Nanobody variants against a mosquito ubiquitin-related modifier

The surface covered by the nanobody lay across strands, loops and the end of a helix in the ubiquitin-related modifier 1 homolog of Anopheles gambiae. It presented a mixture of nonpolar side chains, polar side chains and exposed backbone. No binding was measured; the structures, and all outcomes drawn from them, were computed.

Target sequence: MDDSIDEEVISGGSTITVEFSGGAETLFGGVKEHIVPLDGSKIVLLEEMLRWLRDHLLTGDAGLFLQENTVRPGILVMINDTDWDLMGETEYILQPGDHILFISTLHGG

Starting nanobody sequence: QLQLVESGGGLVQAGGSMRLSCAASRNSNLRYMGWHRQAPGKQRELVANIIGGQTKYADSVKGRFTISRDNTKNTVYLQMNSLKVEDTAVYYCAASSMEEFAFYWGQGTQVTVSS

Predicted structure:
Amino acid sequence: MDDSIDEEVISGGSTITVEFSGGAETLFGGVKEHIVPLDGSKIVLLEEMLRWLRDHLLTGDAGLFLQENTVRPGILVMINDTDWDLMGETEYILQPGDHILFISTLHGG
Amino acid sequence: QLQLVESGGGLVQAGGSMRLSCAASRNSNLRYMGWHRQAPGKQRELVANIIGGQTKYADSVKGRFTISRDNTKNTVYLQMNSLKVEDTAVYYCAASSMEEFAFYWGQGTQVTVSS
Repeated sequence: MDDSIDEEVISGGSTITVEFSGGAETLFGGVKEHIVPLDGSKIVLLEEMLRWLRDHLLTGDAGLFLQENTVRPGILVMINDTDWDLMGETEYILQPGDHILFISTLHGG
Repeated sequence: QLQLVESGGGLVQAGGSMRLSCAASRNSNLRYMGWHRQAPGKQRELVANIIGGQTKYADSVKGRFTISRDNTKNTVYLQMNSLKVEDTAVYYCAASSMEEFAFYWGQGTQVTVSS
């Protein structure tokens, strides 16, 4: 047993990458790309990840990103380059290494 | 691999102050840096963090705690003032590395506030 435990860091386990574009990054400190820990945060579903983003990363008005337990209308969600509509939306089970992209679109163009 | 080394915890009287430090063993494009805490019987919660130069604080610590970061030393600090008994917890340093695509936690440091 090692008495120098405070000097060692154990990785938080599996992670995913979250990216924001189309202006959505302004709600997240202007930072486009973030790492989200899955294991340390008890995140399994995409819905739980959305709550984690709200509680840990969101700096703007939450109503501009979330509505109820999903994204606000006008935000597109891509899971590994696939529209989340094809992947189960908020009930998608996140996989280590996933890349989730949120694109804010107000006018379709 | 990245290591987070925490220091500064201990015993303090209510109303007192304490400063926590957390140094990262190398610069690996650390984007998220912050402090979380876990009181006995409770879930770990955010205390404060810095992302892209922007800070975020839990409501329970606003006005009393200040987070700051020294990028030249890869170190994040938590200045805790006007400490209350309910601030008693294990405090964990956390950081994300965009170079390693990983999220790291420190081992934790005990902060005990006595009345």

Residues were numbered sequentially along each chain rather than by an antibody convention. All substitutions were in the binder, and each variant was built on and compared with the best design so far, termed the template.

The first variant carried R31L+K56L. Binder Arg31, in CDR1, had rested against target Val31, while Lys56, in CDR2, had touched target His56 and hydrogen-bonded to the Leu58 backbone. On evaluation, it was predicted to bind far more weakly than the starting design, which remained the template. No reliable complex emerged. Leucine cannot supply the lysine's hydrogen bond, but this pair alone did not separate the two effects.

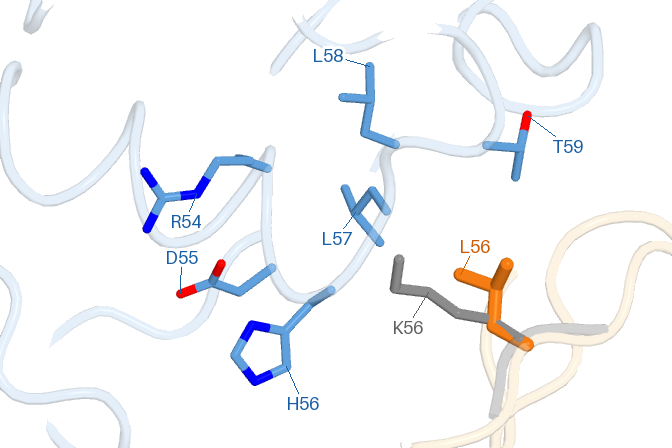
K56L overlaid on the template's pose near target His56 and Leu58, with the old side chain gray, the new one orange and target residues blue. The close-ups each come from a single predicted structure, whose polar contacts are dashed; only those that persist from model to model count as bonds in the text.

In Y32M+F101A, binder Tyr32 of CDR1 had contacted target Leu57, and Phe101 of CDR3 had lain against target Ile35 while its backbone hydrogen-bonded to Thr15. The prediction was a better binder, and it became the template. Met32 only grazed Leu57, and Ala101 kept the backbone bond without the Ile35 contact. These reduced contacts did not explain the gain, which could not be assigned to either substitution.

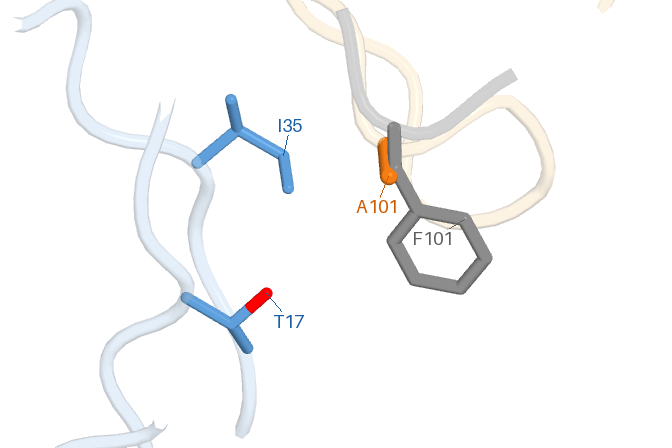
F101A beside target Thr17 and Ile35.

K56L was then made alone. In the new template, binder Lys56 hydrogen-bonded to the backbone of target Arg54 and Leu58 and lay along Asp55, His56 and Leu57. The substitution was expected to render the binder far less potent, and no dependable pose was found. The lysine's amino group probably engaged carbonyl oxygens exposed at the helix end, which a hydrocarbon side chain cannot do.

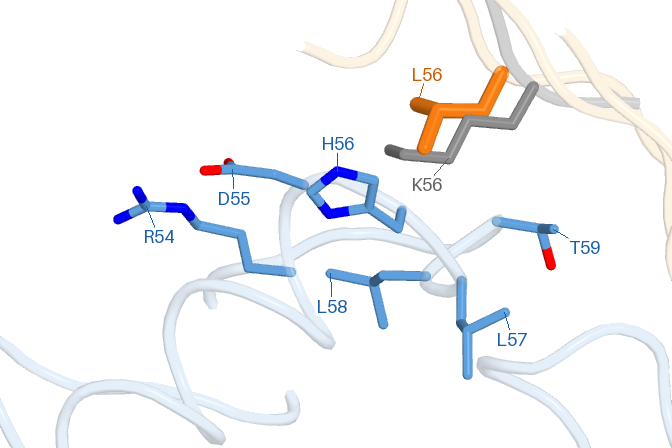
K56L beside target residues Arg54 to Thr59.

K56V put a short, branched side chain in place of the same lysine at the target's helix end. With it, the binder was modelled to grip far worse than the template and could not be placed with confidence. Valine presumably lacked both the reach and the hydrogen-bond donor for this site.

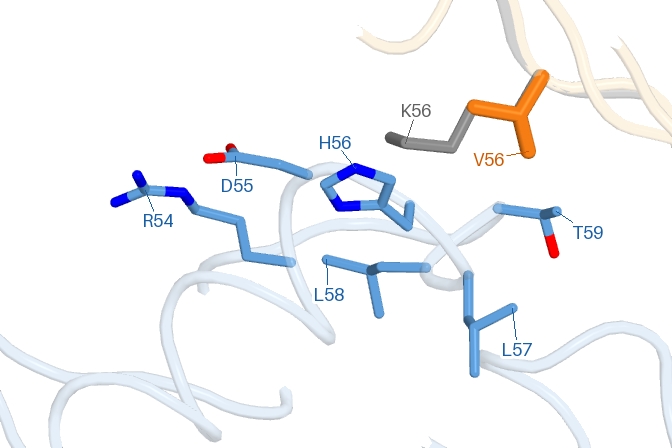
K56V overlaid on the template's pose, with target Arg54 to Thr59.

G52Q+S96P altered binder Gly52 in CDR2, which had skimmed target Gly29 and Val31, and Ser96 in CDR3, which had contacted target Ile35. Scoring placed its predicted binding below the template's. Gln52 lay against Val31 and Pro96 still met Ile35, so the contacts left the decline unexplained. Either losing glycine or introducing proline may have restricted the backbone.

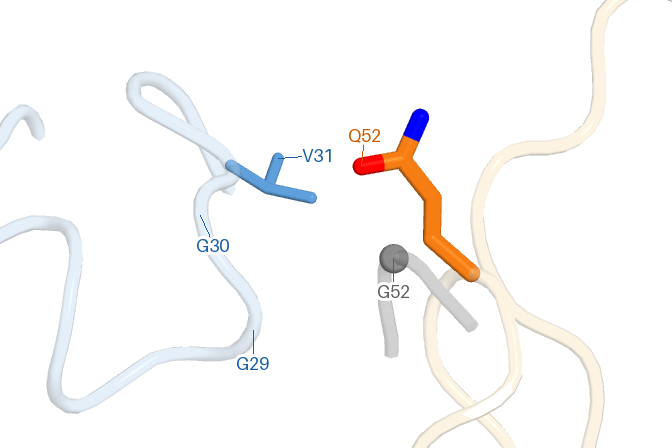
G52Q beside target Gly29, Gly30 and Val31.

K56S offered a hydroxyl where binder Lys56 had bonded to the backbone of target Arg54 and Leu58. This variant was computed to bind far more weakly than the template, with no trustworthy pose. Polarity alone seemed insufficient, serine being uncharged and probably too short to reach those groups.

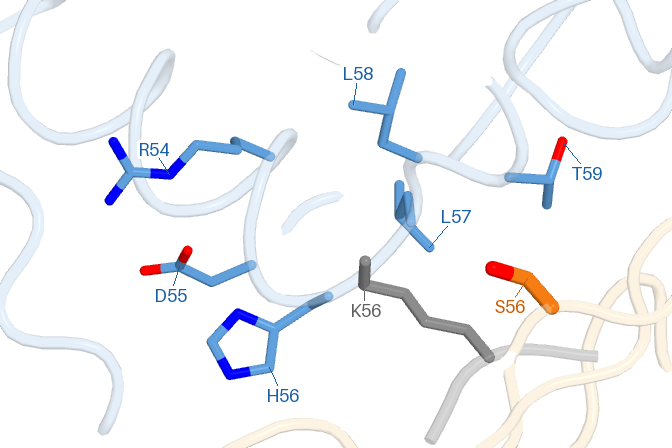
K56S with target Arg54 to Thr59.

S97E changed binder Ser97, a CDR3 residue in marginal contact with target Ile35. The predicted result was a much worse binder, for which no clear binding mode emerged. The larger, charged glutamate may have crowded the loop, although the serine's scant contact gave little evidence of a cause.

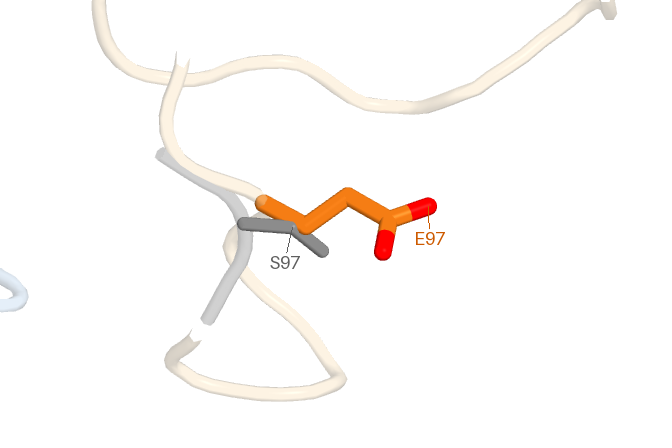
S97E overlaid on the template's pose, with no target residue near enough to be drawn.

K56H introduced a ring where binder Lys56 had stretched along target Asp55, His56 and Leu57. It was predicted to leave the binder far less potent than the template, and the complex was uncertain. Histidine can donate hydrogen bonds, but it is shorter, stiffer and mostly neutral, and so was probably a poor stand-in for lysine.

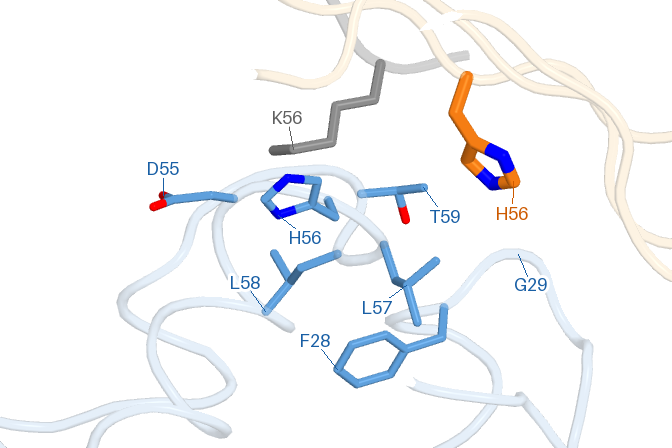
Binder substitution K56H near target Phe28, Gly29 and Asp55 to Thr59.

G52K+F103K placed lysines at binder Gly52, which had brushed target Gly29 and Val31, and at Phe103 in CDR3, which had nestled against target Pro37 and Trp52. The modelled grip was far worse than the template's, without a reliable pose. A charge would be expected to suit those nonpolar rings poorly, though added bulk at binder position 52 may also have contributed.

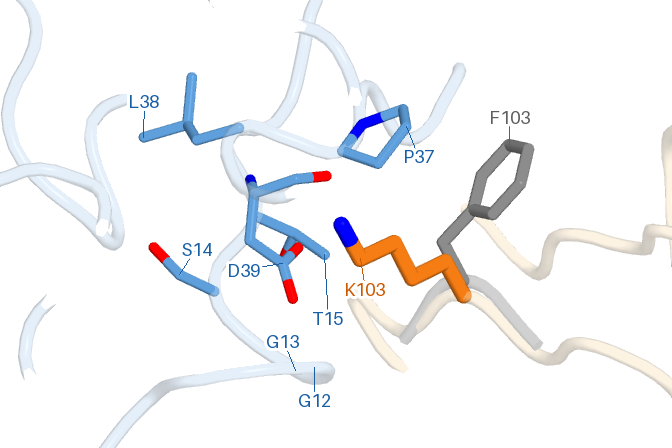
F103K overlaid on the template's pose, near target Gly12 to Thr15 and Pro37 to Asp39.

I51L+K56G reshaped binder Ile51, a CDR2 neighbour of target Leu57, and removed the lysine side chain that had bonded to the target backbone. Its computed binding ranked far below the template's, and no convincing complex was obtained. Given the single substitutions of Lys56, that loss was a sufficient explanation, leaving the effect of Leu51 unknown.

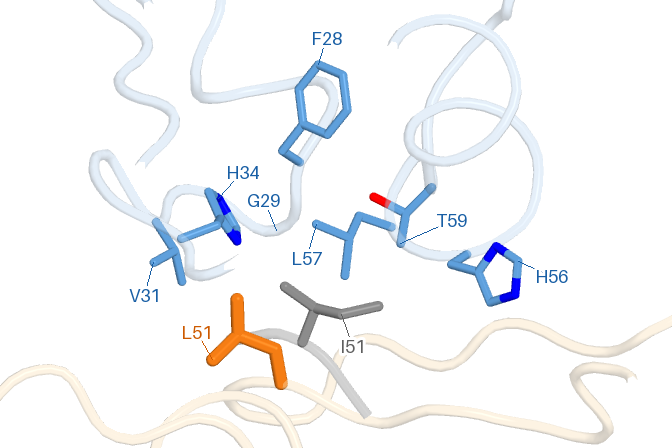
I51L overlaid on the template's pose, near target Phe28, Val31, His34 and Leu57.

S97Y put an aromatic ring at binder Ser97, which had scarcely reached target Ile35. Evaluation predicted much weaker binding than for the template and gave no settled pose. Because tyrosine and glutamate fared alike despite their different chemistry, limited room or a structural role for the serine seemed likelier than a charge effect.

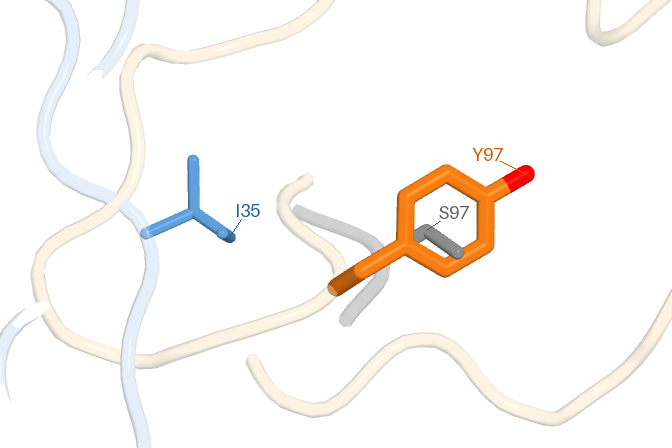
S97Y overlaid on the template's pose beside target Ile35.

S96N+F103E replaced binder Ser96, which had touched target Ile35, and Phe103, which had touched target Pro37 and Trp52. The calculation indicated a far worse binder that could not be positioned reliably. Either charge at binder position 103 had now accompanied a large decline, suggesting a need for nonpolar contact, although Asn96 could have shared responsibility here.

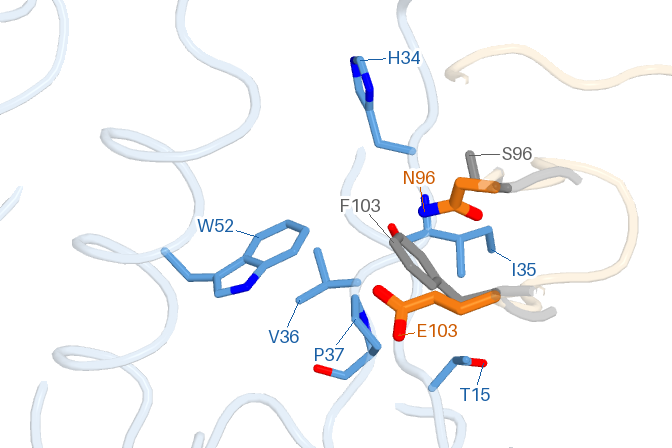
S96N+F103E overlaid on the template's pose, near target Ile35, Pro37 and Trp52.

K56D+A101F reversed the charge of binder Lys56 at the target's helix end and restored phenylalanine at Ala101, whose backbone had bonded to target Thr15. The pair was expected to make the binder far less potent than the template, and its placement was unresolved. Aspartate cannot donate hydrogen bonds to carbonyls and was the likelier cause, since the starting design had accommodated Phe101.

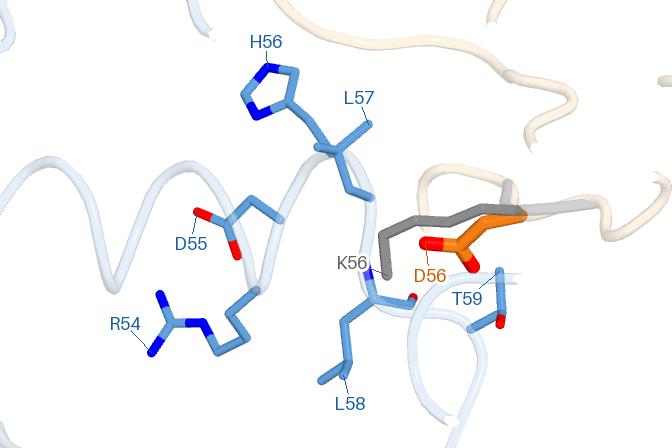
K56D overlaid on the template's pose, with target Arg54 to Thr59.

A102L+F103T changed adjacent CDR3 residues, Ala102 having lightly touched target Thr15 and Ile35, and Phe103 having covered target Pro37 and Trp52. With both substitutions, the predicted grip was far poorer than the template's, and no credible pose remained. Threonine probably could not replace the ring's broad surface, while leucine may have crowded the target strands.

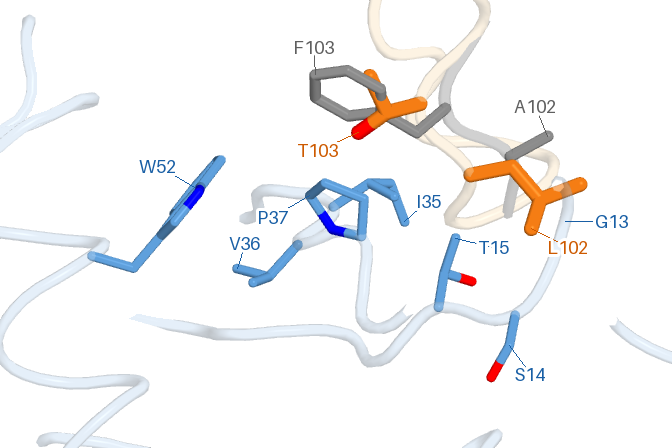
A102L+F103T overlaid on the template's pose, near target Thr15, Ile35, Pro37 and Trp52.

M98H replaced binder Met98 in CDR3, which had lain along target Glu33, His34 and Ile35. Scoring put its predicted binding above the template's, and it was carried forward. His98 contacted Glu33 and formed a hydrogen bond to it. A polar ring plausibly suited this acidic part of the strand better than methionine had.

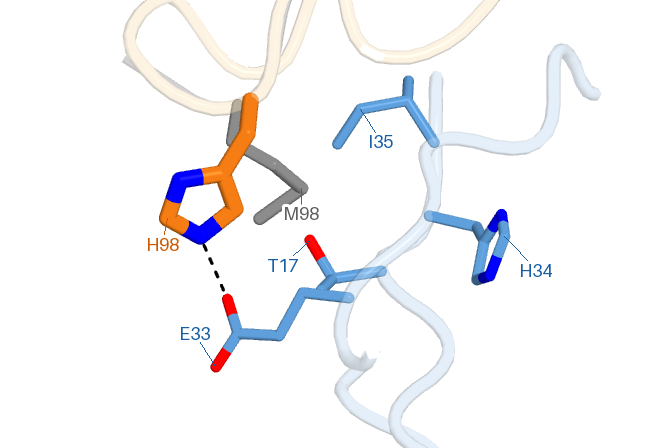
M98H beside target Thr17, Glu33, His34 and Ile35.

A102V enlarged binder Ala102, which now grazed target Ser11, Thr15 and Ile35. The variant was predicted to bind far more weakly than the template. Val102 retained only a faint contact with Ile35, and binder Phe103 lost its contact with target Trp52. The branched side chain may have shifted the loop and displaced its aromatic neighbour.

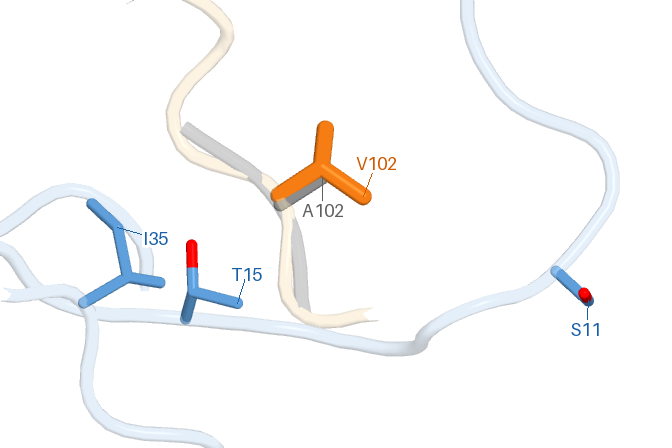
A102V beside target Ser11, Thr15 and Ile35.

R31T shortened binder Arg31, which had leaned on target Val31. The outcome was a better predicted binder, adopted as the template. Thr31 kept the Val31 contact, while binder His98 gained contact with target Ile35 and lost its hydrogen bond to Glu33. Compact threonine may have matched the valine better and let CDR3 resettle, and the His98 hydrogen bond appeared dispensable.

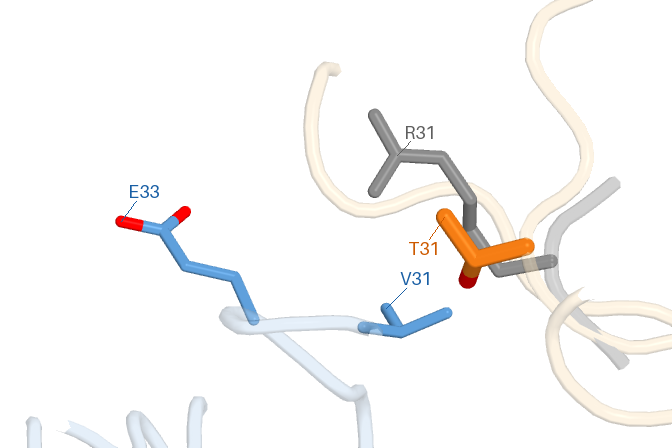
R31T beside target Val31 and Glu33.

G52L added a side chain to binder Gly52, at the fringe of target Gly29 and Val31. It was predicted to render the binder far less potent than the template. Leu52 met Val31 and binder Ile51 reached target His34, but binder His98 parted from target Ile35. As with glutamine and lysine here, bulk or reduced backbone freedom may have disturbed the fit, despite the added contacts.

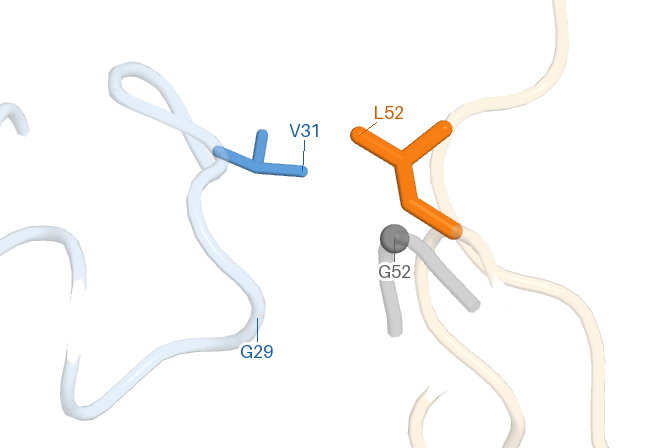
G52L beside target Gly29 and Val31.

N49E replaced binder Asn49 in CDR2, which had hydrogen-bonded to the backbone of target His56. The modelled grip was far worse than the template's. Glu49 touched His56 without that bond, and the contacts of binder Lys56 with target Leu57 and of binder Ser96 with target Ile35 were lost. A longer acid, lacking the amide's donor, probably unsettled the wider interface.

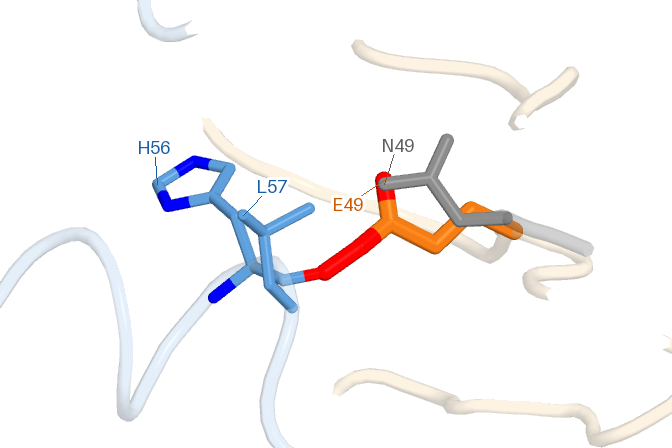
N49E beside target His56 and Leu57.

The best design overall carried R31T+Y32M+M98H+F101A. It was predicted to bind far better than the starting design, and its interface was modelled with confidence.

Final sequence: QLQLVESGGGLVQAGGSMRLSCAASRNSNLTMMGWHRQAPGKQRELVANIIGGQTKYADSVKGRFTISRDNTKNTVYLQMNSLKVEDTAVYYCAASSHEEAAFYWGQGTQVTVSS

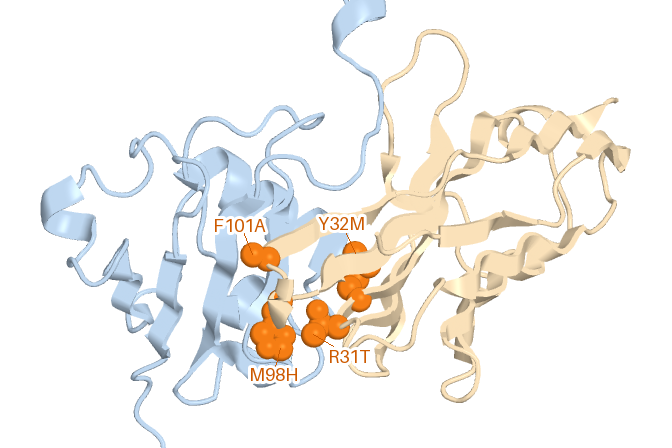
The whole final complex, with the target pale blue, the binder pale orange and side chains differing from the start shown as orange spheres.

Taken together, the predictions favored hydrogen-bond donors in CDR2 directed at the backbone around the target's helix end: binder Lys56 for target Arg54 and Leu58, and binder Asn49 for target His56. Nearby, binder Ile51 covered target Leu57, and binder Gln54 bonded to target Thr59. In CDR3 they favored an aromatic Phe103 against target Ile35, Pro37 and Trp52, although it was only ever replaced in pairs, and His98 over methionine beside target Glu33 and Ile35. Binder Thr31 was preferred to arginine against target Val31, whereas Met32 and Ala101 were supported only jointly. The framework also took part, with His36 and Leu46 against target His56, Arg44 against target Val9, and the Trp105 backbone bonded to target Ser11.

The predictions disfavored every tested replacement of binder Lys56, an acid at position 49 and, less certainly, charged or small polar residues at 103. They also favored keeping binder Gly52, Ser97 and Ala102 small. These residues hardly touched the target, yet every variant that enlarged one was predicted to bind more weakly.